Substitutions in a nanobody designed against ribosomal protein uL22

The nanobody in this example covers a mostly helical surface of uL22, a protein of the bacterial large ribosomal subunit. Small and aliphatic side chains lie there among polar ones, including an arginine, a histidine and two aspartates. All structures and binding effects described here are model predictions, and experiments might show otherwise.

Target sequence: MEARARARYVRLSPRKIGRVIDLVRGKGVGEALQLLKFLPKRAAVPVEKTIRSAVANAVHNTEGRRIDPDQLWIKEIRVDGGATMKRWRARAMGRANLIRKRTSHITVVVSEQEGEGEES

Starting nanobody: AVQLQASGGGFVQPGGSLRLSCAASGFIPIIYAMGWFRQAPGKEREFVSAITLSDGDTYYADSVKGRFTISRDNSKNTVYLQMNSLRAEDTATYYCAAVLTDPRDIASYLYWGQGTQVTVSS

A model of the two together, with the target as the first chain:
């Protein structure tokens, strides 16, 4: 059983997000959420939110069967480059220049424990 | 799994006070916020109040602002709802609930306790 969530157009660069997701890849969702709660990085917020969304999707997707979130782990987590947002910023002497702001898409897939317990 | 145990309901006269408690047990790291809902007979369940467990941000329905105060004790994984200046229209079954994501989105609440009855009557 697996479930996923995406956060699209996150206003942080893929590199900054990549460093955070590397810390949680492959961890149980409880351990990951605890680590992110105390991590003093801006990127921890969108990563945590996306993990929580994937877990909520896992719980909602099993009609009549209760998924226990403490049996879920982060099977896949990745960041992809999103559209570059283009901004014009005023400069001295009435000129403007183009500023490119990277955006990111975060994907999280959670799954039940691999084969150690019951598979439904 | 997460279990929620609500307590503290009872019978009180108008203008009185009650304090509800909701203790969470089980897989606590998954809980983002805990809150209270209430349901009077023949009515839909409605949001009352919620508090985020990490930051302590609080949310209140307009009908209870200024009368009810939500608080938390993270050492006991417990939230409290102090209900002051109670009115007959506050009579309802009060349900504790826990949400993984958005404390203002009732559809996001996944874990629900058994109700505790609050009756405000002369």
């Amino acid at each position: 059983m697996e479930a996923r969530a995406r956060a699209r157009y996150v206003r942080l660069s893929p590199r900054k997000i990549g460093r955070v997701i590397d810390l949680v890849r492959g961890k149980g969702v409880g351990e990951a959420l605890q680590l992110l709660k105390f991590l003093p990085k801006r990127a921890a917020v969108p990563v945590e939110k996306t993990i929580r969304s994937a877990v909520a999707n896992a719980v909602h997707n099993t009609e009549g069967r209760r998924i226990d979130p403490d049996q879920l782990w982060i099977k896949e987590i990745r960041v992809d480059g999103g559209a570059t947002m283009k901004r014009w910023r005023a400069r001295a002497m009435g000129r403007a220049n183009l500023i490119r702001k990277r955006t990111s898409h975060i994907t999280v897939v959670v799954s039940e424990q691999e084969g150690e317990g019951e598979e439904s | 799994a997460v279990q929620l145990q609500a307590s503290g309901g009872g019978f009180v006269q108008p203008g009185g006070s009650l304090r509800l408690s909701c203790a969470a047990s089980g897989f606590i790291p998954i809980i983002y916020a805990m809150g209270w809902f209430r349901q009077a007979p023949g009515k839909e369940r409605e949001f009352v109040s919620a508090i985020t467990l990490s930051d302590g941000d609080t949310y209140y329905a307009d009908s209870v602002k200024g009368r009810f105060t939500i608080s938390r004790d993270n050492s006991k994984n417990t939230v409290y709802l102090q209900m002051n200046s109670l009115r007959a229209e506050d009579t309802a079954t009060y349900y504790c609930a826990a949400v993984l994501t958005d404390p203002r989105d009732i559809a996001s609440y996944l874990y629900w306790g058994q109700g505790t009855q609050v009756t405000v009557s002369s």

Numbering runs sequentially along each chain and follows no antibody scheme. In the binder's first loop, CDR1, F27 rests against target G30, P69 and D70, P29 against G30, I30 against V55 and P69, and Y32 against R52. The backbones of binder P29 and I30 also hydrogen-bond to target R52. From CDR3, T101 meets target R52 and L110 meets target V59, while the backbone of framework residue A1 hydrogen-bonds to target D68 and D70. Each variant is made from the best design so far and compared with it.

The first variant changes I to D at position 31 and T to N at position 101. Binder I31 only grazes target R52, while T101 lies against it. Predicted affinity falls sharply, and the variant has no reliable placement on the target. An aspartate near an arginine might seem attractive, but the cost of stripping water from these more polar side chains may outweigh any pairing.

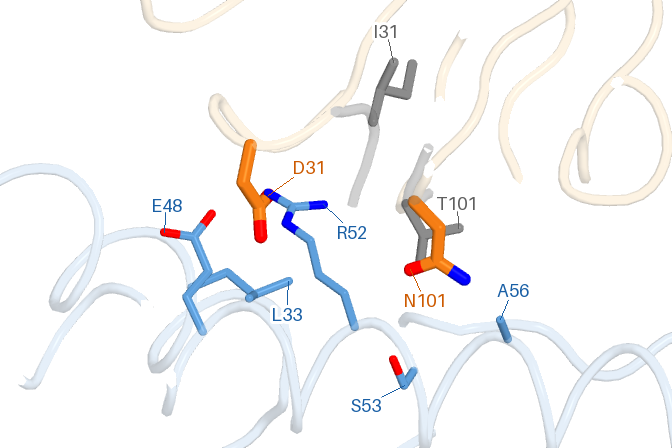
I to D at 31 and T to N at 101, overlaid on the earlier pose, with old side chains gray, new ones orange and target L33, E48, R52, S53 and A56 blue. Each close-up shows one of several predicted models, with close polar atoms joined by dashes; some don't hold up in repeat predictions, and the text doesn't count them.

The next variant changes F to Y at position 27 and I to L at position 30. The phenylalanine contacts target G30, P69 and D70, and the isoleucine V55, P69 and, through its backbone, R52. The result is a far poorer predicted binder, with no dependable pose. Both substitutions are conservative, so the fit around target P69 may leave little room for an added hydroxyl or a shifted branch.

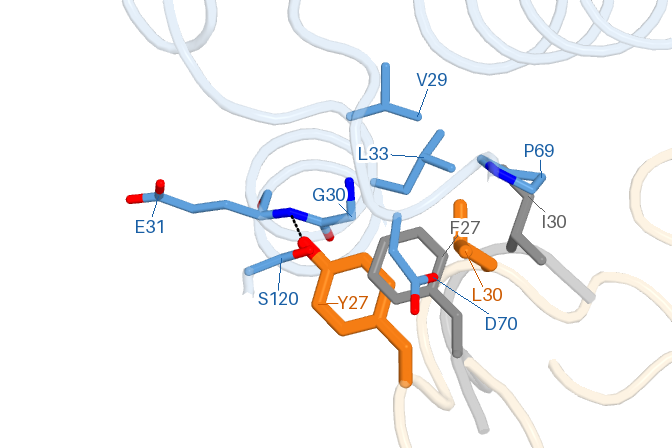
F to Y at 27 and I to L at 30, with target V29, G30, L33, P69 and D70.

Another variant pairs S to E at position 54 with Y to R at position 111. Binder S54, in CDR2, has no consistent target contact, and Y111, in CDR3, just brushes target P69. Together they are expected to reduce affinity greatly. The binding geometry becomes uncertain, and such sparse original contacts do not explain the loss.

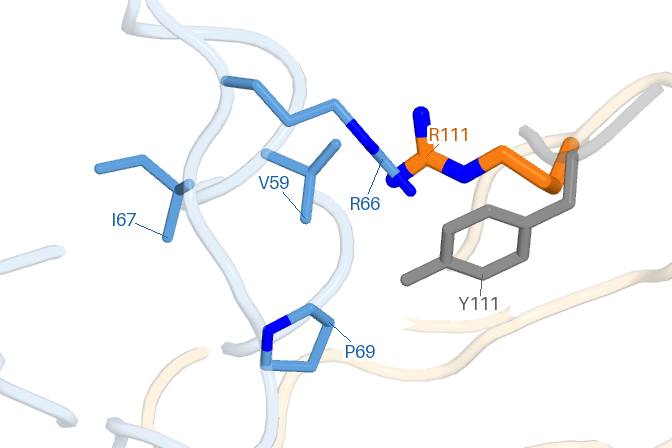
Y to R at 111, overlaid on the earlier pose, with target V59, R66, I67 and P69.

Changing P to L at position 29 replaces the residue that sits against target G30 and bonds through its backbone to R52. Predicted affinity falls, and no clear pose emerges. Proline restricts the backbone, and leucine may give up that restraint without a compensating fit.

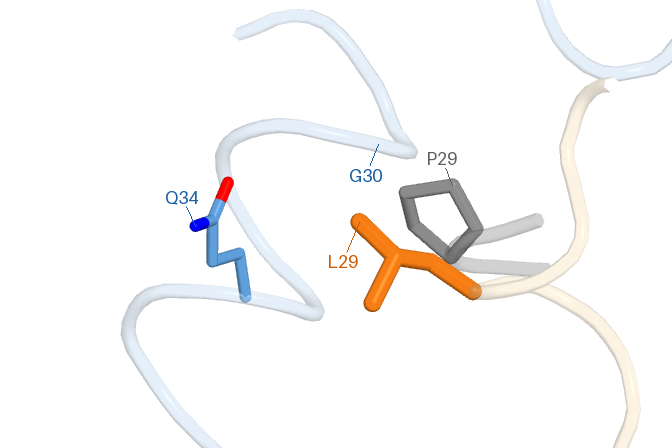
P to L at 29, with target G30 and Q34.

A further variant combines P to I at position 29 with I to R at position 106. The proline touches target G30 and R52 as before, while I106, in CDR3, makes no lasting contact. This is a better predicted binder, and both substitutions are carried forward. Binder I29 lies against target L33 and Q34 and keeps the backbone bond to R52, while R106 finds no regular partner. Binder T101 gains contact with target S53 and L110 with target A56, although A1 loses its bond to target D70. Nonpolar packing on L33 is a plausible cause, but a contribution from R106 cannot be excluded.

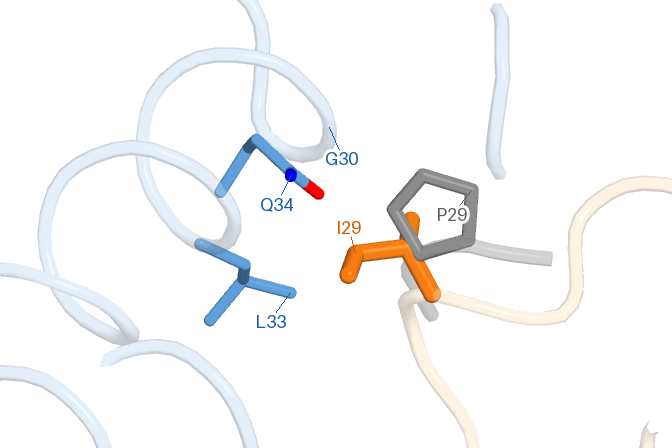
P to I at 29, with target G30, L33 and Q34.

On this background come F to T at position 27 and I to W at position 29. The phenylalanine covers target V29, G30, P69 and D70, and the isoleucine side chain L33 and Q34. Predicted affinity drops steeply, and the binder cannot be placed with confidence. Shrinking one side chain while enlarging the other probably spoils the match between CDR1 and the surface.

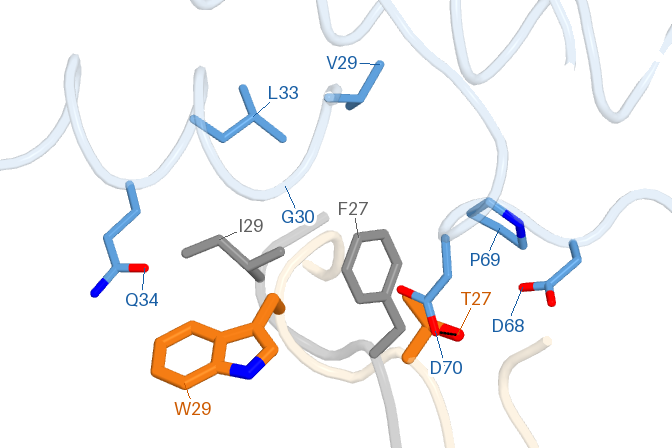
F to T at 27 and I to W at 29, with target V29, G30, L33, Q34, P69 and D70.

Substituting Y to E at position 32 removes a ring that leans on target R52. The variant is a poorer predicted binder. Despite its opposite charge, the glutamate hardly reaches the arginine, which suggests that a broad aromatic face serves better here than an acid.

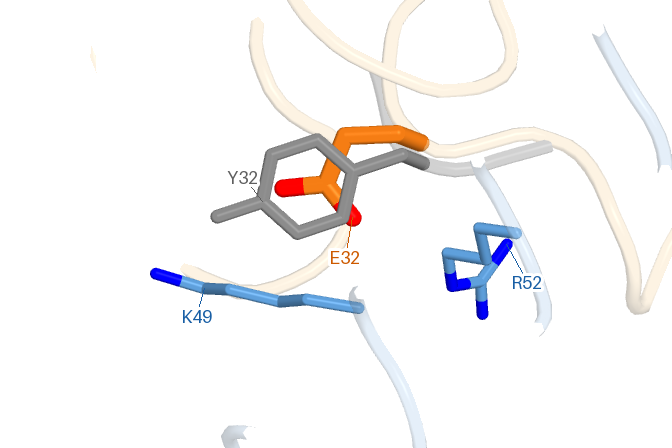
Y to E at 32, with target K49 and R52.

With I to L at position 29, an isomer replaces the side chain touching target L33 and Q34. A large fall in predicted affinity follows. Leucine only skims target G30, L33, Q34 and R52, and the backbone hydrogen bond is gone. Since the two are similarly hydrophobic, shape is the likely cause: isoleucine branches next to the backbone, which may both steady the loop and suit the surface.

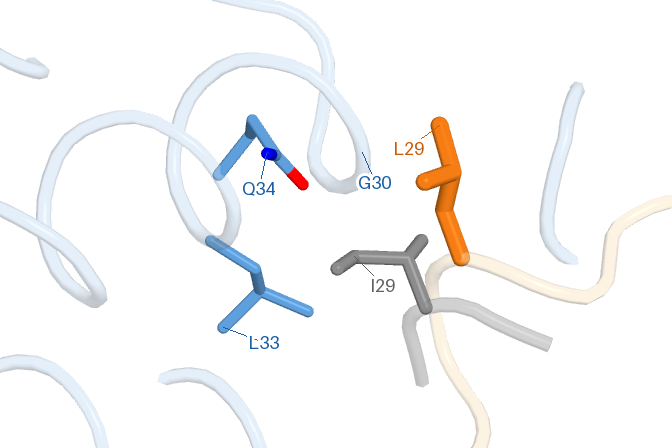
I to L at 29, with target G30, L33 and Q34.

In CDR2, D to G at position 55 alters a residue with no persistent target contact. The substitution is expected to reduce affinity severely, and it leaves no trustworthy pose. The contacts offer no explanation, though glycine might loosen the loop.

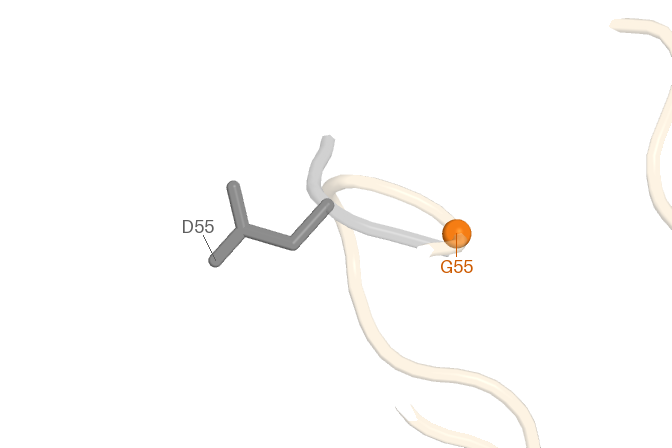
D to G at 55, overlaid on the earlier pose, with no target residue near enough to draw.

The substitution Y to Q at position 32 again replaces the ring beside target R52. This variant is a much poorer predicted binder, and its placement is unresolved. As neither an amide nor an acid stands in for tyrosine, the ring's packing is probably what counts.

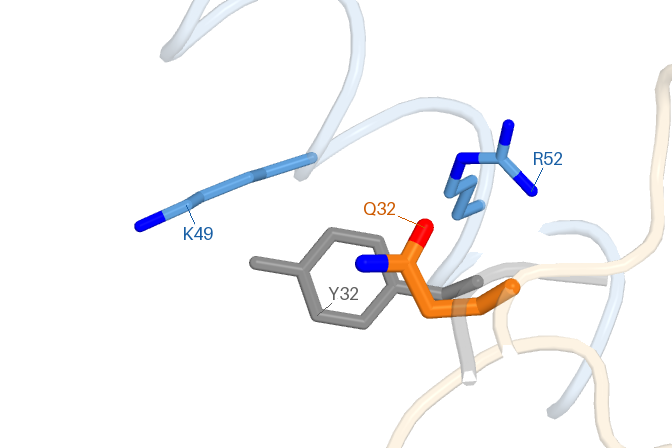
Y to Q at 32, with target K49 and R52.

Next, I to S at position 29 puts a small polar group in place of the side chain lying on target L33 and Q34. Predicted affinity falls a long way. Serine touches only target G30 and lacks the backbone bond to R52. In CDR3, L100, T101 and L110 lose contact with target V55, S53 and A56, respectively, so position 29 appears to influence how the whole binder sits.

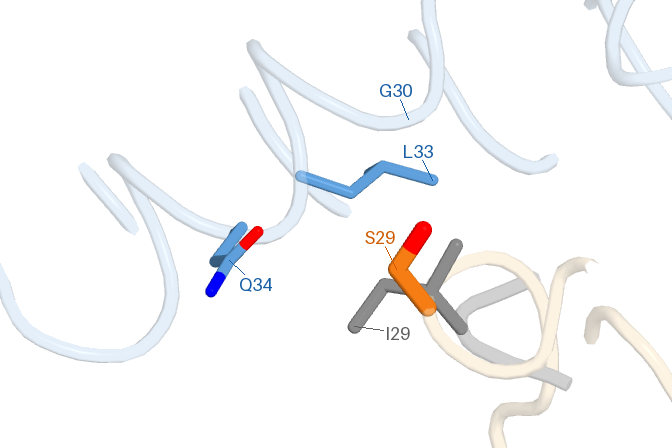
I to S at 29, with target G30, L33 and Q34.

A related variant joins I to S at position 29 with T to I at position 101. The original side chains meet target L33 and Q34, and R52 and S53, respectively. The pair is expected to reduce affinity greatly, and no credible pose is found. Extra nonpolar surface at 101 evidently does not make up for the serine, although its own effect is unknown.

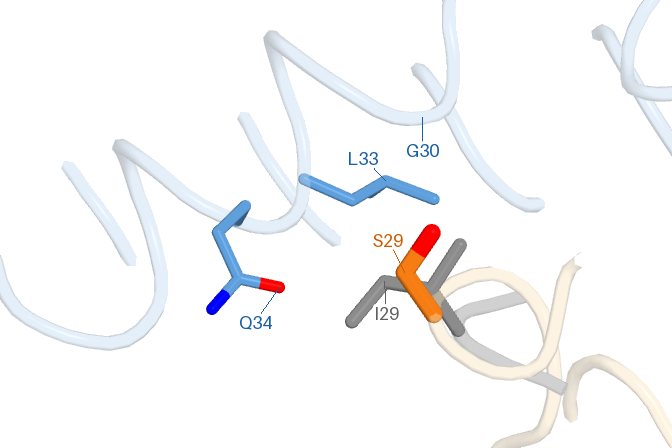
I to S at 29, with target G30, L33 and Q34.

The following variant changes F to P at position 27 and T to N at position 101. The ring spans target V29, G30, P69 and D70, and the threonine adjoins R52 and S53. It is a far poorer predicted binder. Proline retains only target D70, and asparagine only R52. Lost packing in either loop, or both, could be responsible.

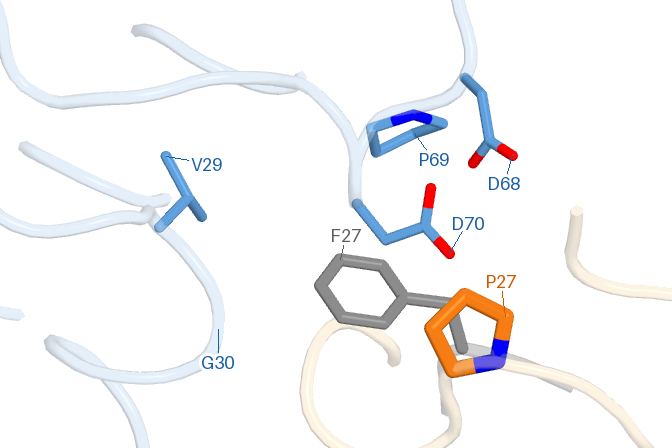
F to P at 27, with target V29, G30, D68, P69 and D70.

Alone, T to D at position 101 introduces an acid where threonine contacts target R52 and S53. Predicted affinity falls sharply, with no well-defined pose. The site may prefer a compact, branched, partly nonpolar side chain to a charge that needs precise geometry to pair with arginine.

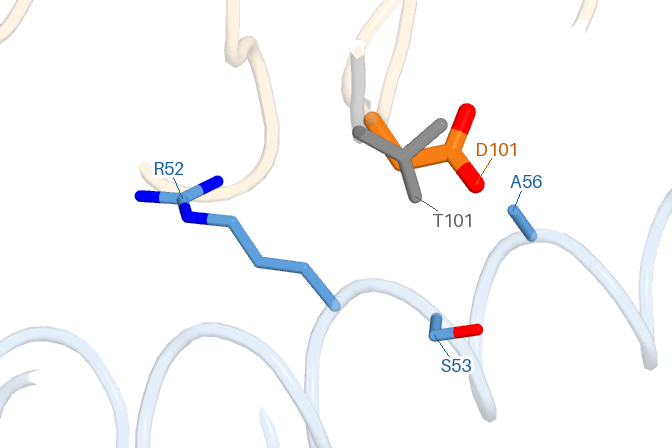
T to D at 101, with target R52, S53 and A56.

Another combination is I to W at position 29 and L to T at position 110. The isoleucine side chain contacts target L33 and Q34, and the leucine A56, V59 and H60. The variant is a poorer predicted binder. Tryptophan spreads over target V29, G30, L33 and P69 and hydrogen-bonds to D70, but the backbone bond to R52 is lost, and threonine scarcely meets V59. Binder L100 gains target V59, while F27 loses target V29 and G30, and A1 its bond to target D68. The tryptophan may partly displace F27 instead of adding to it, and the shorter residue at 110 may also cost packing.

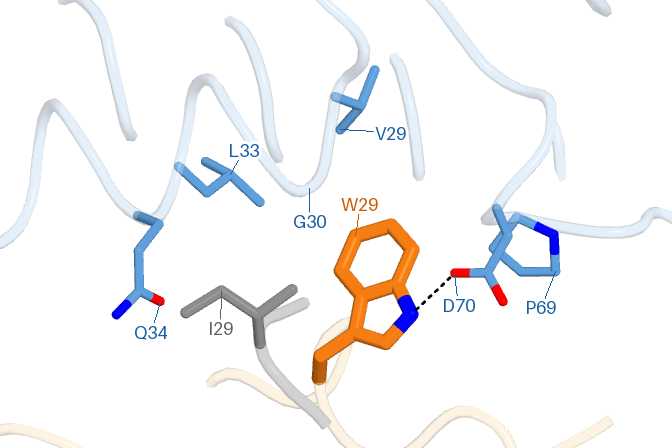
I to W at 29, with target V29, G30, L33, Q34, P69 and D70.

In CDR3, V to A at position 99 trims a residue that has no sustained contact with the target. Predicted affinity rises, and the substitution is kept. Alanine makes no such contact either, and neighboring L100 loses its contact with target V55. The contacts do not account for the gain, though a smaller residue may let the loop settle differently.

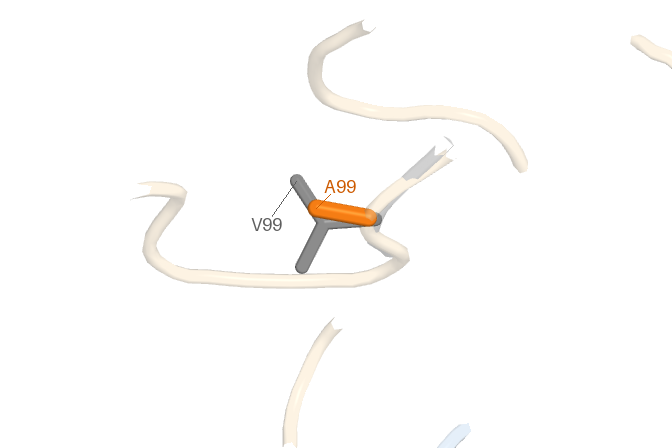
V to A at 99, with no target residue near enough to draw.

The best design overall carries P to I at position 29, V to A at position 99 and I to R at position 106. It is a far better predicted binder than the starting nanobody, and its interface is modelled with moderate confidence.

Final nanobody: AVQLQASGGGFVQPGGSLRLSCAASGFIIIIYAMGWFRQAPGKEREFVSAITLSDGDTYYADSVKGRFTISRDNSKNTVYLQMNSLRAEDTATYYCAAALTDPRDRASYLYWGQGTQVTVSS

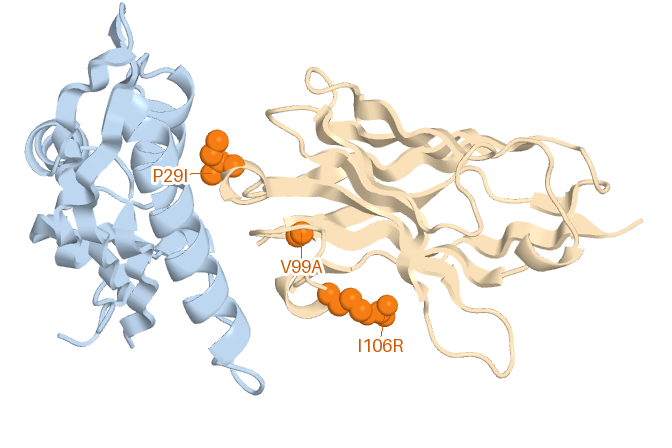
The final complex, with the target pale blue, the binder pale orange and the side chains that differ from the start as orange spheres.

Against this surface, the predictions favor an interface carried by CDR1 and CDR3. Target R52 is held by backbone hydrogen bonds from binder positions 29 and 30 and flanked by an aromatic ring at 32 and a threonine at 101. Closely fitted nonpolar side chains supply the rest: phenylalanine at 27 over target G30, P69 and D70, isoleucine at 29 on L33, isoleucine at 30 on P69, and leucines at 100 and 110 on A56 and V59. Away from direct contact, the predictions favor alanine at 99 and aspartate over glycine at 55, and they accommodate arginine at 106. They disfavor acids at 32 or 101 despite the nearby arginine, glutamine at 32, and leucine or serine at 29. Tryptophan at 29 and replacements at 27, 30 or 110 also call for caution, although each appears only alongside another substitution.